The starting design is a 71-residue minibinder that lays two helices across a largely helical surface of its target, an IclR family transcriptional regulator from a Thermoleophilaceae bacterium. Every structure and binding effect described here is a computational prediction, not a measurement.

Target sequence: MELLALGPRSAPELADALGVHVRTARRILKRLESEGYVALGRDRRRRYHPTMRIVAVAGQVVERAELTHTALPQVRALRDELGEDCHLGVPSHLSVLCLVHANGHRDSSRPPQLRELVPCHCTATGKALLAWREPWREAILTQPLASFTERTTTGPEWLRRELGRTVARGYSIEDREFDPDARGVAAPVFSDTGEAVAALAMVAPASRLPAERYRDIGGAVMHAARALTQQLRSDDQTQS

Starting design: MKEDDKEKKEILKKLYKYIKKIKKLIKETKKQIEEAEKNGDDEKVEELQEVLQSYLKQSRILYKLYNFVIS

Here is the predicted structure of the unmutated complex.
Amino acid sequence: MELLALGPRSAPELADALGVHVRTARRILKRLESEGYVALGRDRRRRYHPTMRIVAVAGQVVERAELTHTALPQVRALRDELGEDCHLGVPSHLSVLCLVHANGHRDSSRPPQLRELVPCHCTATGKALLAWREPWREAILTQPLASFTERTTTGPEWLRRELGRTVARGYSIEDREFDPDARGVAAPVFSDTGEAVAALAMVAPASRLPAERYRDIGGAVMHAARALTQQLRSDDQTQS
Amino acid sequence: MKEDDKEKKEILKKLYKYIKKIKKLIKETKKQIEEAEKNGDDEKVEELQEVLQSYLKQSRILYKLYNFVIS
């Protein structure tokens, strides 16, 4: 980030500005180029300059901030209704990023904290997103699935089957798959184009979320996720 | 060279629009914190302050991107 604040640079110019070897500066610029943030200029100076991908990054930052603003009341309301930890997660590369959280008022279950990254295949928010985001799901399922507990699903075909059940129910279930003492339920939040852009979750100690409660808690989480979905659609429908 | 200036201008225009959006969220959040403090709702104040810090960090990122493009 701060490297880009220096304007267009060649590898020697960047090395001088950072106080590093030119080989290091060249490696940094090549990495940024491979990700599309900079492009080599056509002039003889071999200088890199910013691309429209910087605008895409800025857009993502703002979209997440706007989602946080809209979602915080819903996350707080769900926490107040259920008494347990609630949070909103979004896809971030091959993980889930916690954008919003509200801690419950009882024993800690150690939910994801604001800006924490968690795995997709064994968390309620991750499975809710995987169930409705096919290209992202396929990218993740080609990676090794790490084991966190004896209950973690590490086989891709078993995970696909669980995601099928998630779609049928409308909500995901995390049953001691990431934290051996915790259970969670999550439901997707959709954009106006039908894409699952976030997941709203409740997480509790396993003893407070027995299987008999999944349907009632799942219904509450789905209702809150639908309310947030409608808010996102209303905001986008103000223009013809 | 002229093509680079055209791209630079377009990038700056879009970044400026994004900066205005995040500044609006910061202003609204500060107002919500003041109201929660007046009501004595300490939990809401704490939760909103965490969100405000996130927006301030994001605002700094947007300004760094803007300054990179302008230089």

On the binder's first helix, I11, K14, Y18, K21 and L25 follow the target from T51 to H69. On its second, V51, Y55, Q58, L65, F68 and V69 cover adjoining surface, while E43, K44 and E47 face the region around target R76 and R79. Each mutant is made from, and compared with, the best design so far.

With K to M at position 14, E to M at position 47 and K to I at position 64, interaction with the target is predicted to be disfavoured. Originally, binder K14 rests on target M52 and V55, binder E47 forms salt bridges with target R76 and R79, and binder K64 grazes target A5. The mutant cannot be placed reliably. Losing the salt bridges may matter, but the three effects cannot be separated.

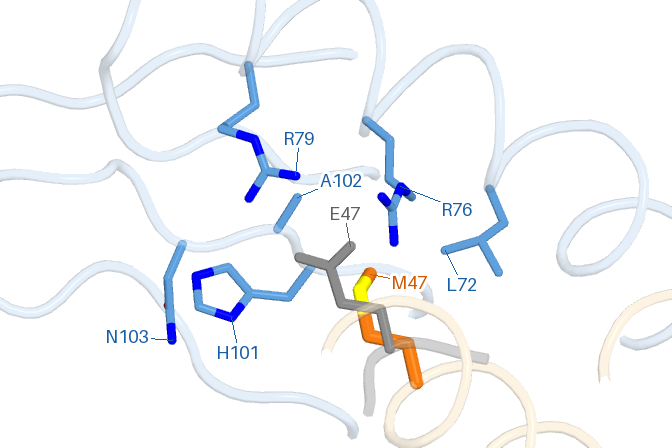
E to M at position 47 near target R76 and R79, with the old side chain gray, the new one orange and target residues blue. Here and below, any dashes link polar atoms that lie close in one sampled model; the text goes by what most predictions agree on, which may be fewer bonds.

Predicted affinity after E to K at position 28 is reduced. Binder E28, on the first helix, hydrogen-bonds to target H69. The mutant's placement is uncertain, but lysine cannot accept a hydrogen bond and may suit this histidine less well.

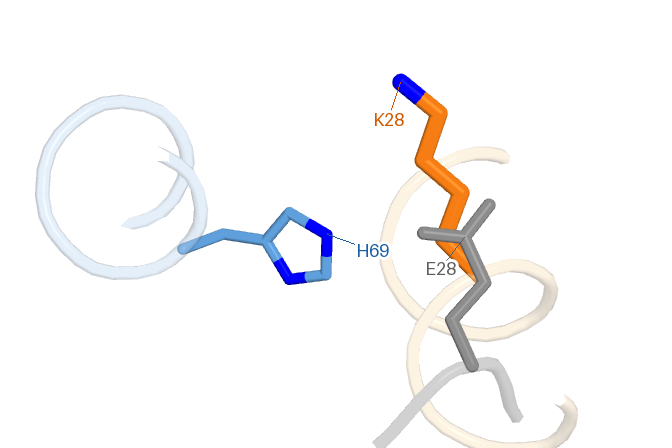
E to K at position 28 beside target H69.

E to N at position 47 is expected to lower affinity sharply. No dependable binding arrangement emerges. Asparagine is uncharged and shorter than glutamate, so it probably struggles to reach and hold target R76 and R79.

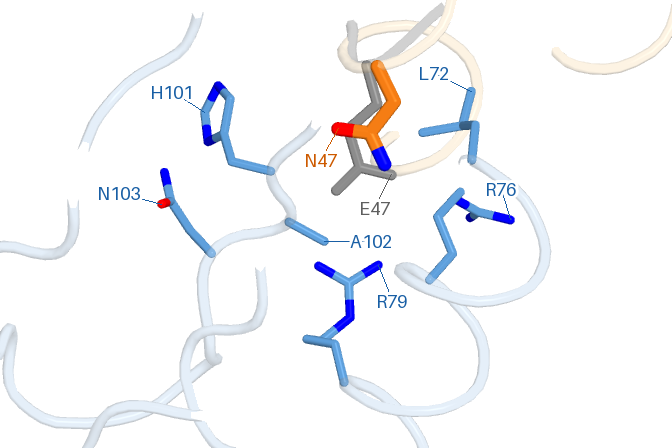
E to N at position 47, laid onto the earlier design's pose, near target R76 and R79.

The binder is altered by V to E at position 69, and its modelled grip is greatly loosened. Binder V69, near the end of the second helix, sits against target P50. The new contacts are unresolved, though a carboxylate is plausibly a poor partner for the nonpolar proline ring.

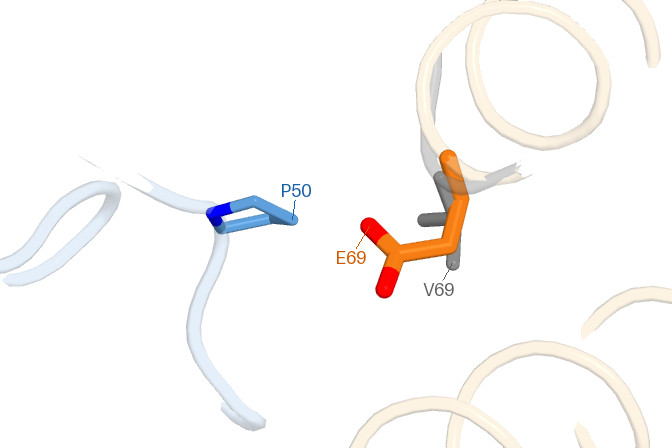
V to E at position 69, laid onto the earlier design's pose, beside target P50.

With V to M at position 69, predicted binding deteriorates against the best design so far. This mutant also lacks a trustworthy placement. Since methionine is nonpolar, the result suggests that valine's compact shape also matters beside target P50.

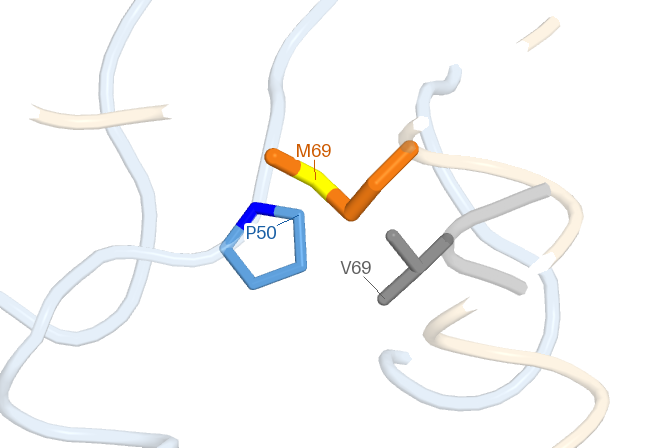
V to M at position 69 beside target P50.

E to W at position 47 strongly destabilizes the modelled complex. Where the indole would settle is unclear, but it cannot reproduce the salt bridges to target R76 and R79, and its bulk may be hard to accommodate.

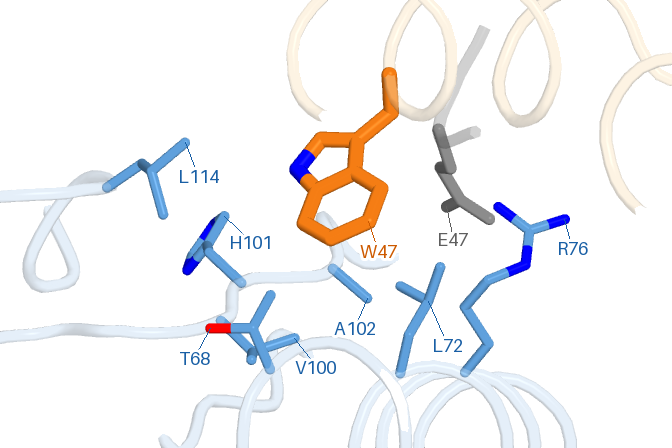
E to W at position 47 near target L72, R76 and H101.

Under L to K at position 48, K to Y at position 64 and L to F at position 65, interaction is predicted to be strongly disfavoured. Binder L48 and K64 only brush target L72 and A5, respectively, while binder L65 lies against target M1 and I54. The mutant has no convincing docked position. A charge near the target leucine or crowding by the rings could each contribute.

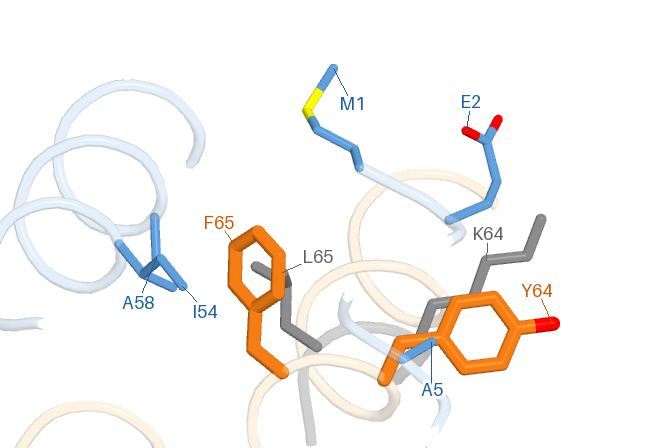
L to F at position 65 and K to Y at position 64 near target M1, A5 and I54.

Computed affinity after K to Y at position 44 is improved. Binder K44 holds a positive charge close to target R76, whereas tyrosine keeps contact with that arginine and also reaches target L72. Relief of repulsion and broader packing probably explain the gain, which comes despite binder E43 losing its bonds to target R79 and H105. This mutation is carried forward.

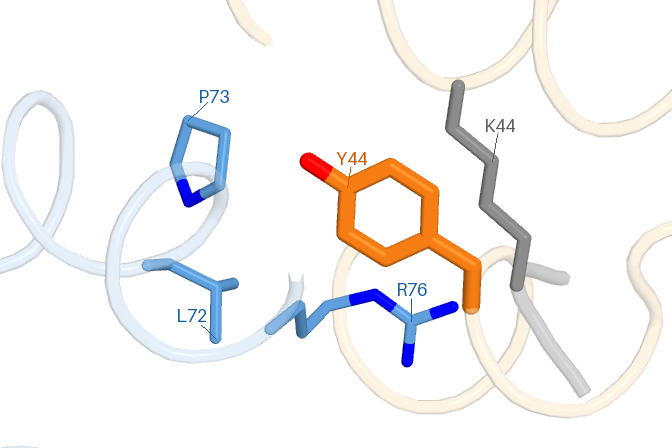
K to Y at position 44 near target L72, P73 and R76.

L to Q at position 15 is expected to lower affinity. In the best design so far, L15 on the first helix presses against target V55, which glutamine hardly reaches. A polar amide seems a poor substitute in this hydrophobic contact.

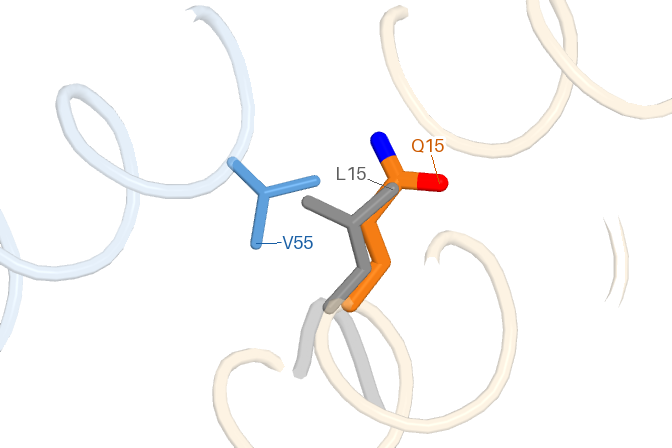
L to Q at position 15 beside target V55.

The binder takes E to L at positions 43 and 47 and K to R at position 64, and its predicted grip loosens. Both glutamates give up salt bridges to target R76. Binder L43 instead meets target S109, binder L47 meets target L72 and P112, and position 64 stays on target A5. The new packing may not repay the lost polar bonds, although no mutation is tested alone.

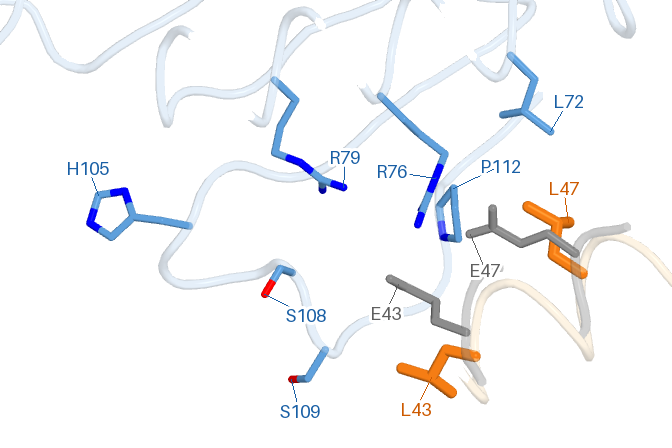
E to L at positions 47 and 43 near target L72, R76, S109 and P112.

With K to R at position 14, T to V at position 29 and Q to R at position 58, predicted binding holds about steady. Binder R14 keeps the contacts with target M52 and V55, and position 29 loses a faint touch on target H69. Binder R58 adds a hydrogen bond to the backbone of target V61 and reaches target R64 and A65. Salt bridges to target E66 and E2 disappear elsewhere, perhaps cancelling the gains. The mutations are not kept.

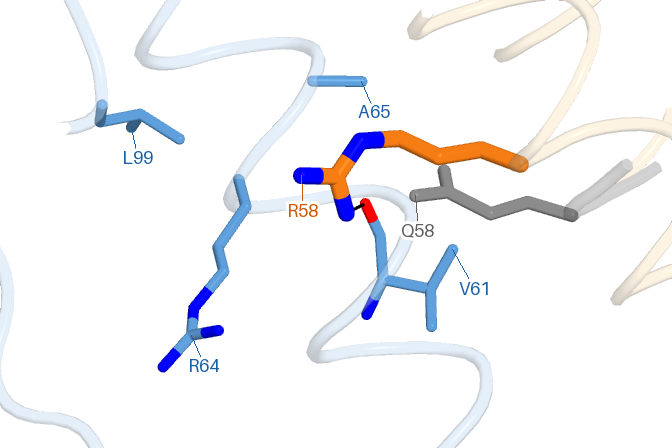
Q to R at position 58 near target V61, R64 and A65.

Together, E to M at position 7, Y to W at position 18 and Y to R at position 44 greatly destabilize the computed complex. Binder E7 only skims target M52, but binder Y18 covers target V55, A58, G59 and V62. The mutant's geometry is uncertain. Tryptophan may fit that patch poorly, and arginine would return a positive charge to the vicinity of target R76.

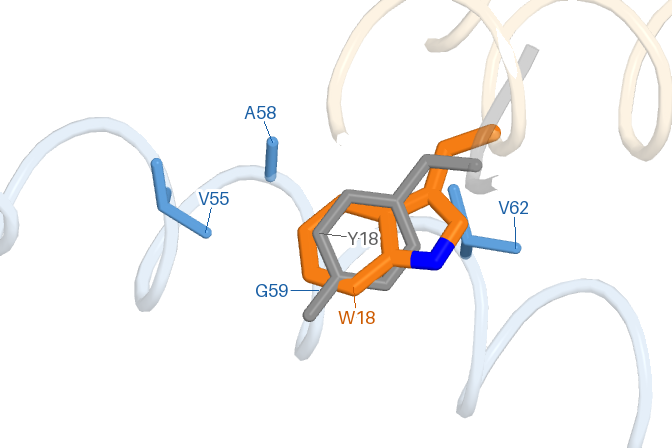
Y to W at position 18 near target V55, A58, G59 and V62.

Under L to A at position 25, interaction is predicted to be heavily disfavoured. Binder L25 spans target A65, E66 and H69. A methyl group probably cannot fill that space, and the mutant finds no reliable seat on the target.

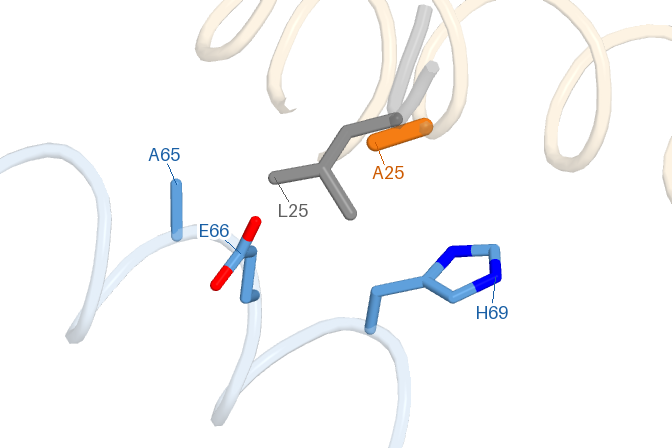
L to A at position 25 near target A65, E66 and H69.

Predicted affinity after Y to W at position 18, K to D at position 21 and Y to F at position 44 is much reduced. Binder K21 lies on target V62 and pairs with target E66, which aspartate would likely repel. Both mutated tyrosines also belong to the interface, and their effects are not isolated. No credible arrangement shows what replaces these contacts.

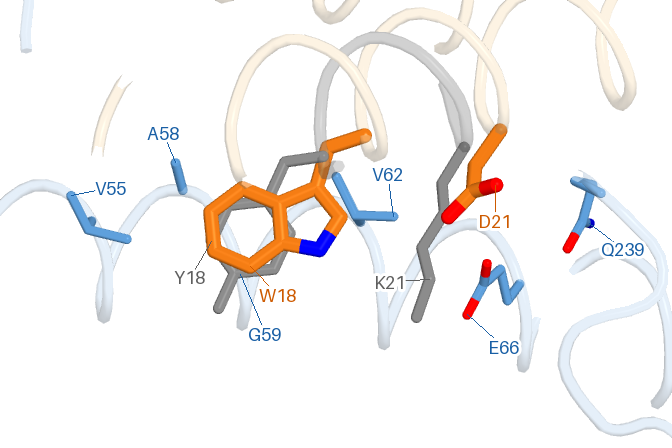
Y to W at position 18 and K to D at position 21 near target V55, V62 and E66.

I to R at position 11 is expected to leave affinity roughly intact. Arginine retains the contacts with target M52 and V55, presumably through its aliphatic stem, and hydrogen-bonds to the backbone of target P50. The extra bond brings no clear benefit, and the binder keeps I11.

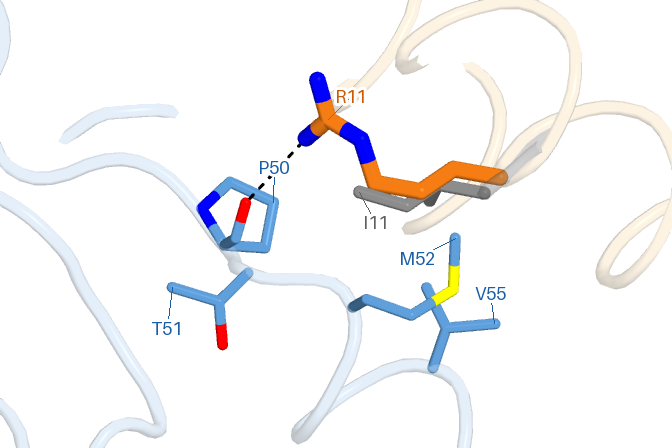
I to R at position 11 near target P50, M52 and V55.

Changing K to E at position 24 loosens the binder's modelled grip. Binder K24 touches target Q239, whereas glutamate makes no lasting contact. Binder E43 meanwhile regains its salt bridge to target R79, so the contacts do not fully explain the decline.

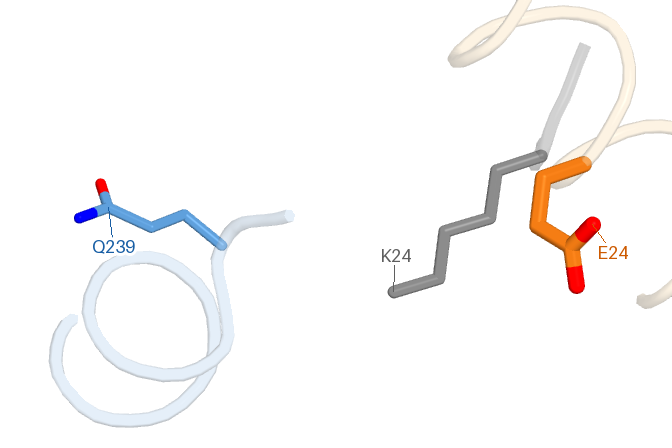
K to E at position 24 beside target Q239.

With Y to F at position 55, predicted binding improves over the best design so far. Removing the hydroxyl sacrifices a hydrogen bond to the backbone of target A65, but the ring now rests on both target A65 and H69, and binder E43 recovers its hydrogen bond to target H105. Ring packing appears to matter more here than the hydroxyl. Binder F55 is carried forward with Y44.

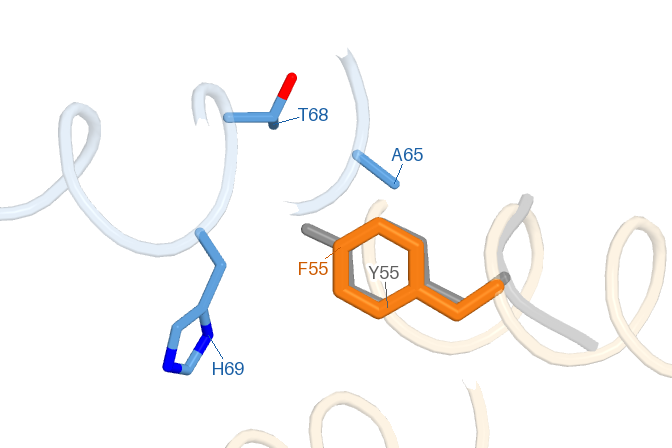
Y to F at position 55 near target A65, T68 and H69.

Combining K to D at position 2, E to Q at position 47 and F to M at position 68 stabilizes the modelled complex. Binder Q47 exchanges the salt bridge with target R76 for a hydrogen bond, adds another to the backbone of target H101 and leans on target L72. Unlike the earlier replacements there, glutamine preserves both glutamate's reach and its ability to hydrogen-bond. Binder F68 covers target G7, P8, H49 and P50, whereas methionine makes only glancing contacts, and position 2 has no steady partner in either form. All three mutations are kept, though none can be credited alone.

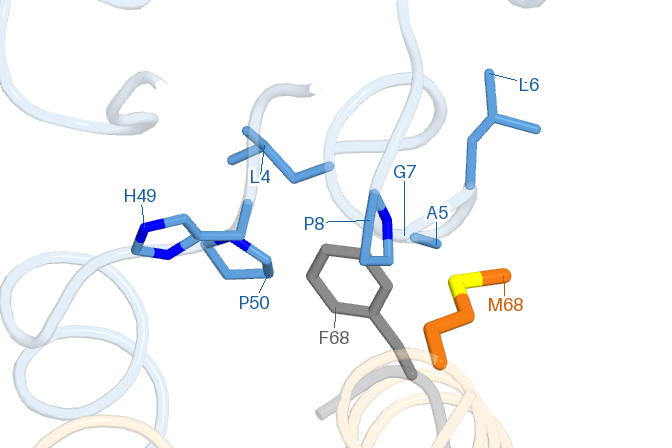
F to M at position 68 near target G7, P8, H49 and P50.

This mutant is the best design overall, carrying D2, Y44, Q47, F55 and M68. It is predicted to bind far better than the starting design, and its interface is modelled with confidence.

Final design: MDEDDKEKKEILKKLYKYIKKIKKLIKETKKQIEEAEKNGDDEYVEQLQEVLQSFLKQSRILYKLYNMVIS

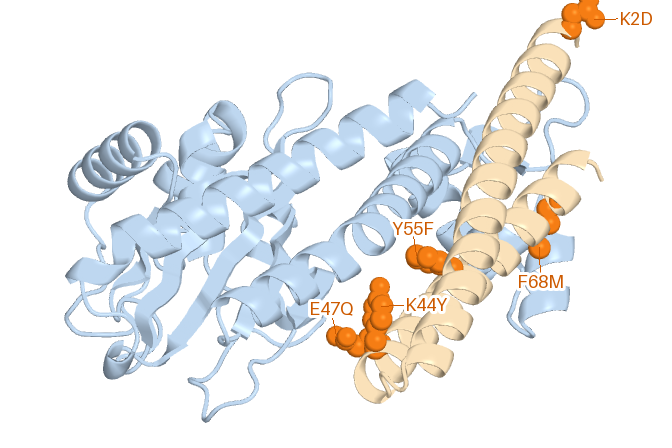
The whole final complex, with the target pale blue, the binder pale orange and side chains that differ from the start as orange spheres.

Against this target, the predictions favor nonpolar packing along the stretch from target M52 to H69. On the binder, that means leucines at positions 15 and 25, phenylalanine at 55 and probably tyrosine at 18, while position 11 accepts isoleucine or arginine. Compact binder V69 suits target P50. Binder E28 is the preferred partner for target H69, lysine is preferred to glutamate at position 24, and binder K21 probably helps by pairing with target E66. Around target L72 and R76, the best design offers an uncharged aromatic ring at position 44, glutamate at 43 and a polar side chain of glutamate's length at 47.

The predictions disfavor shrinking binder position 25, making 15 polar, placing lysine at 28, or putting glutamate or methionine at 69. They also argue against a positive charge at 44 and against short or very bulky side chains at 47, and probably nonpolar ones there too.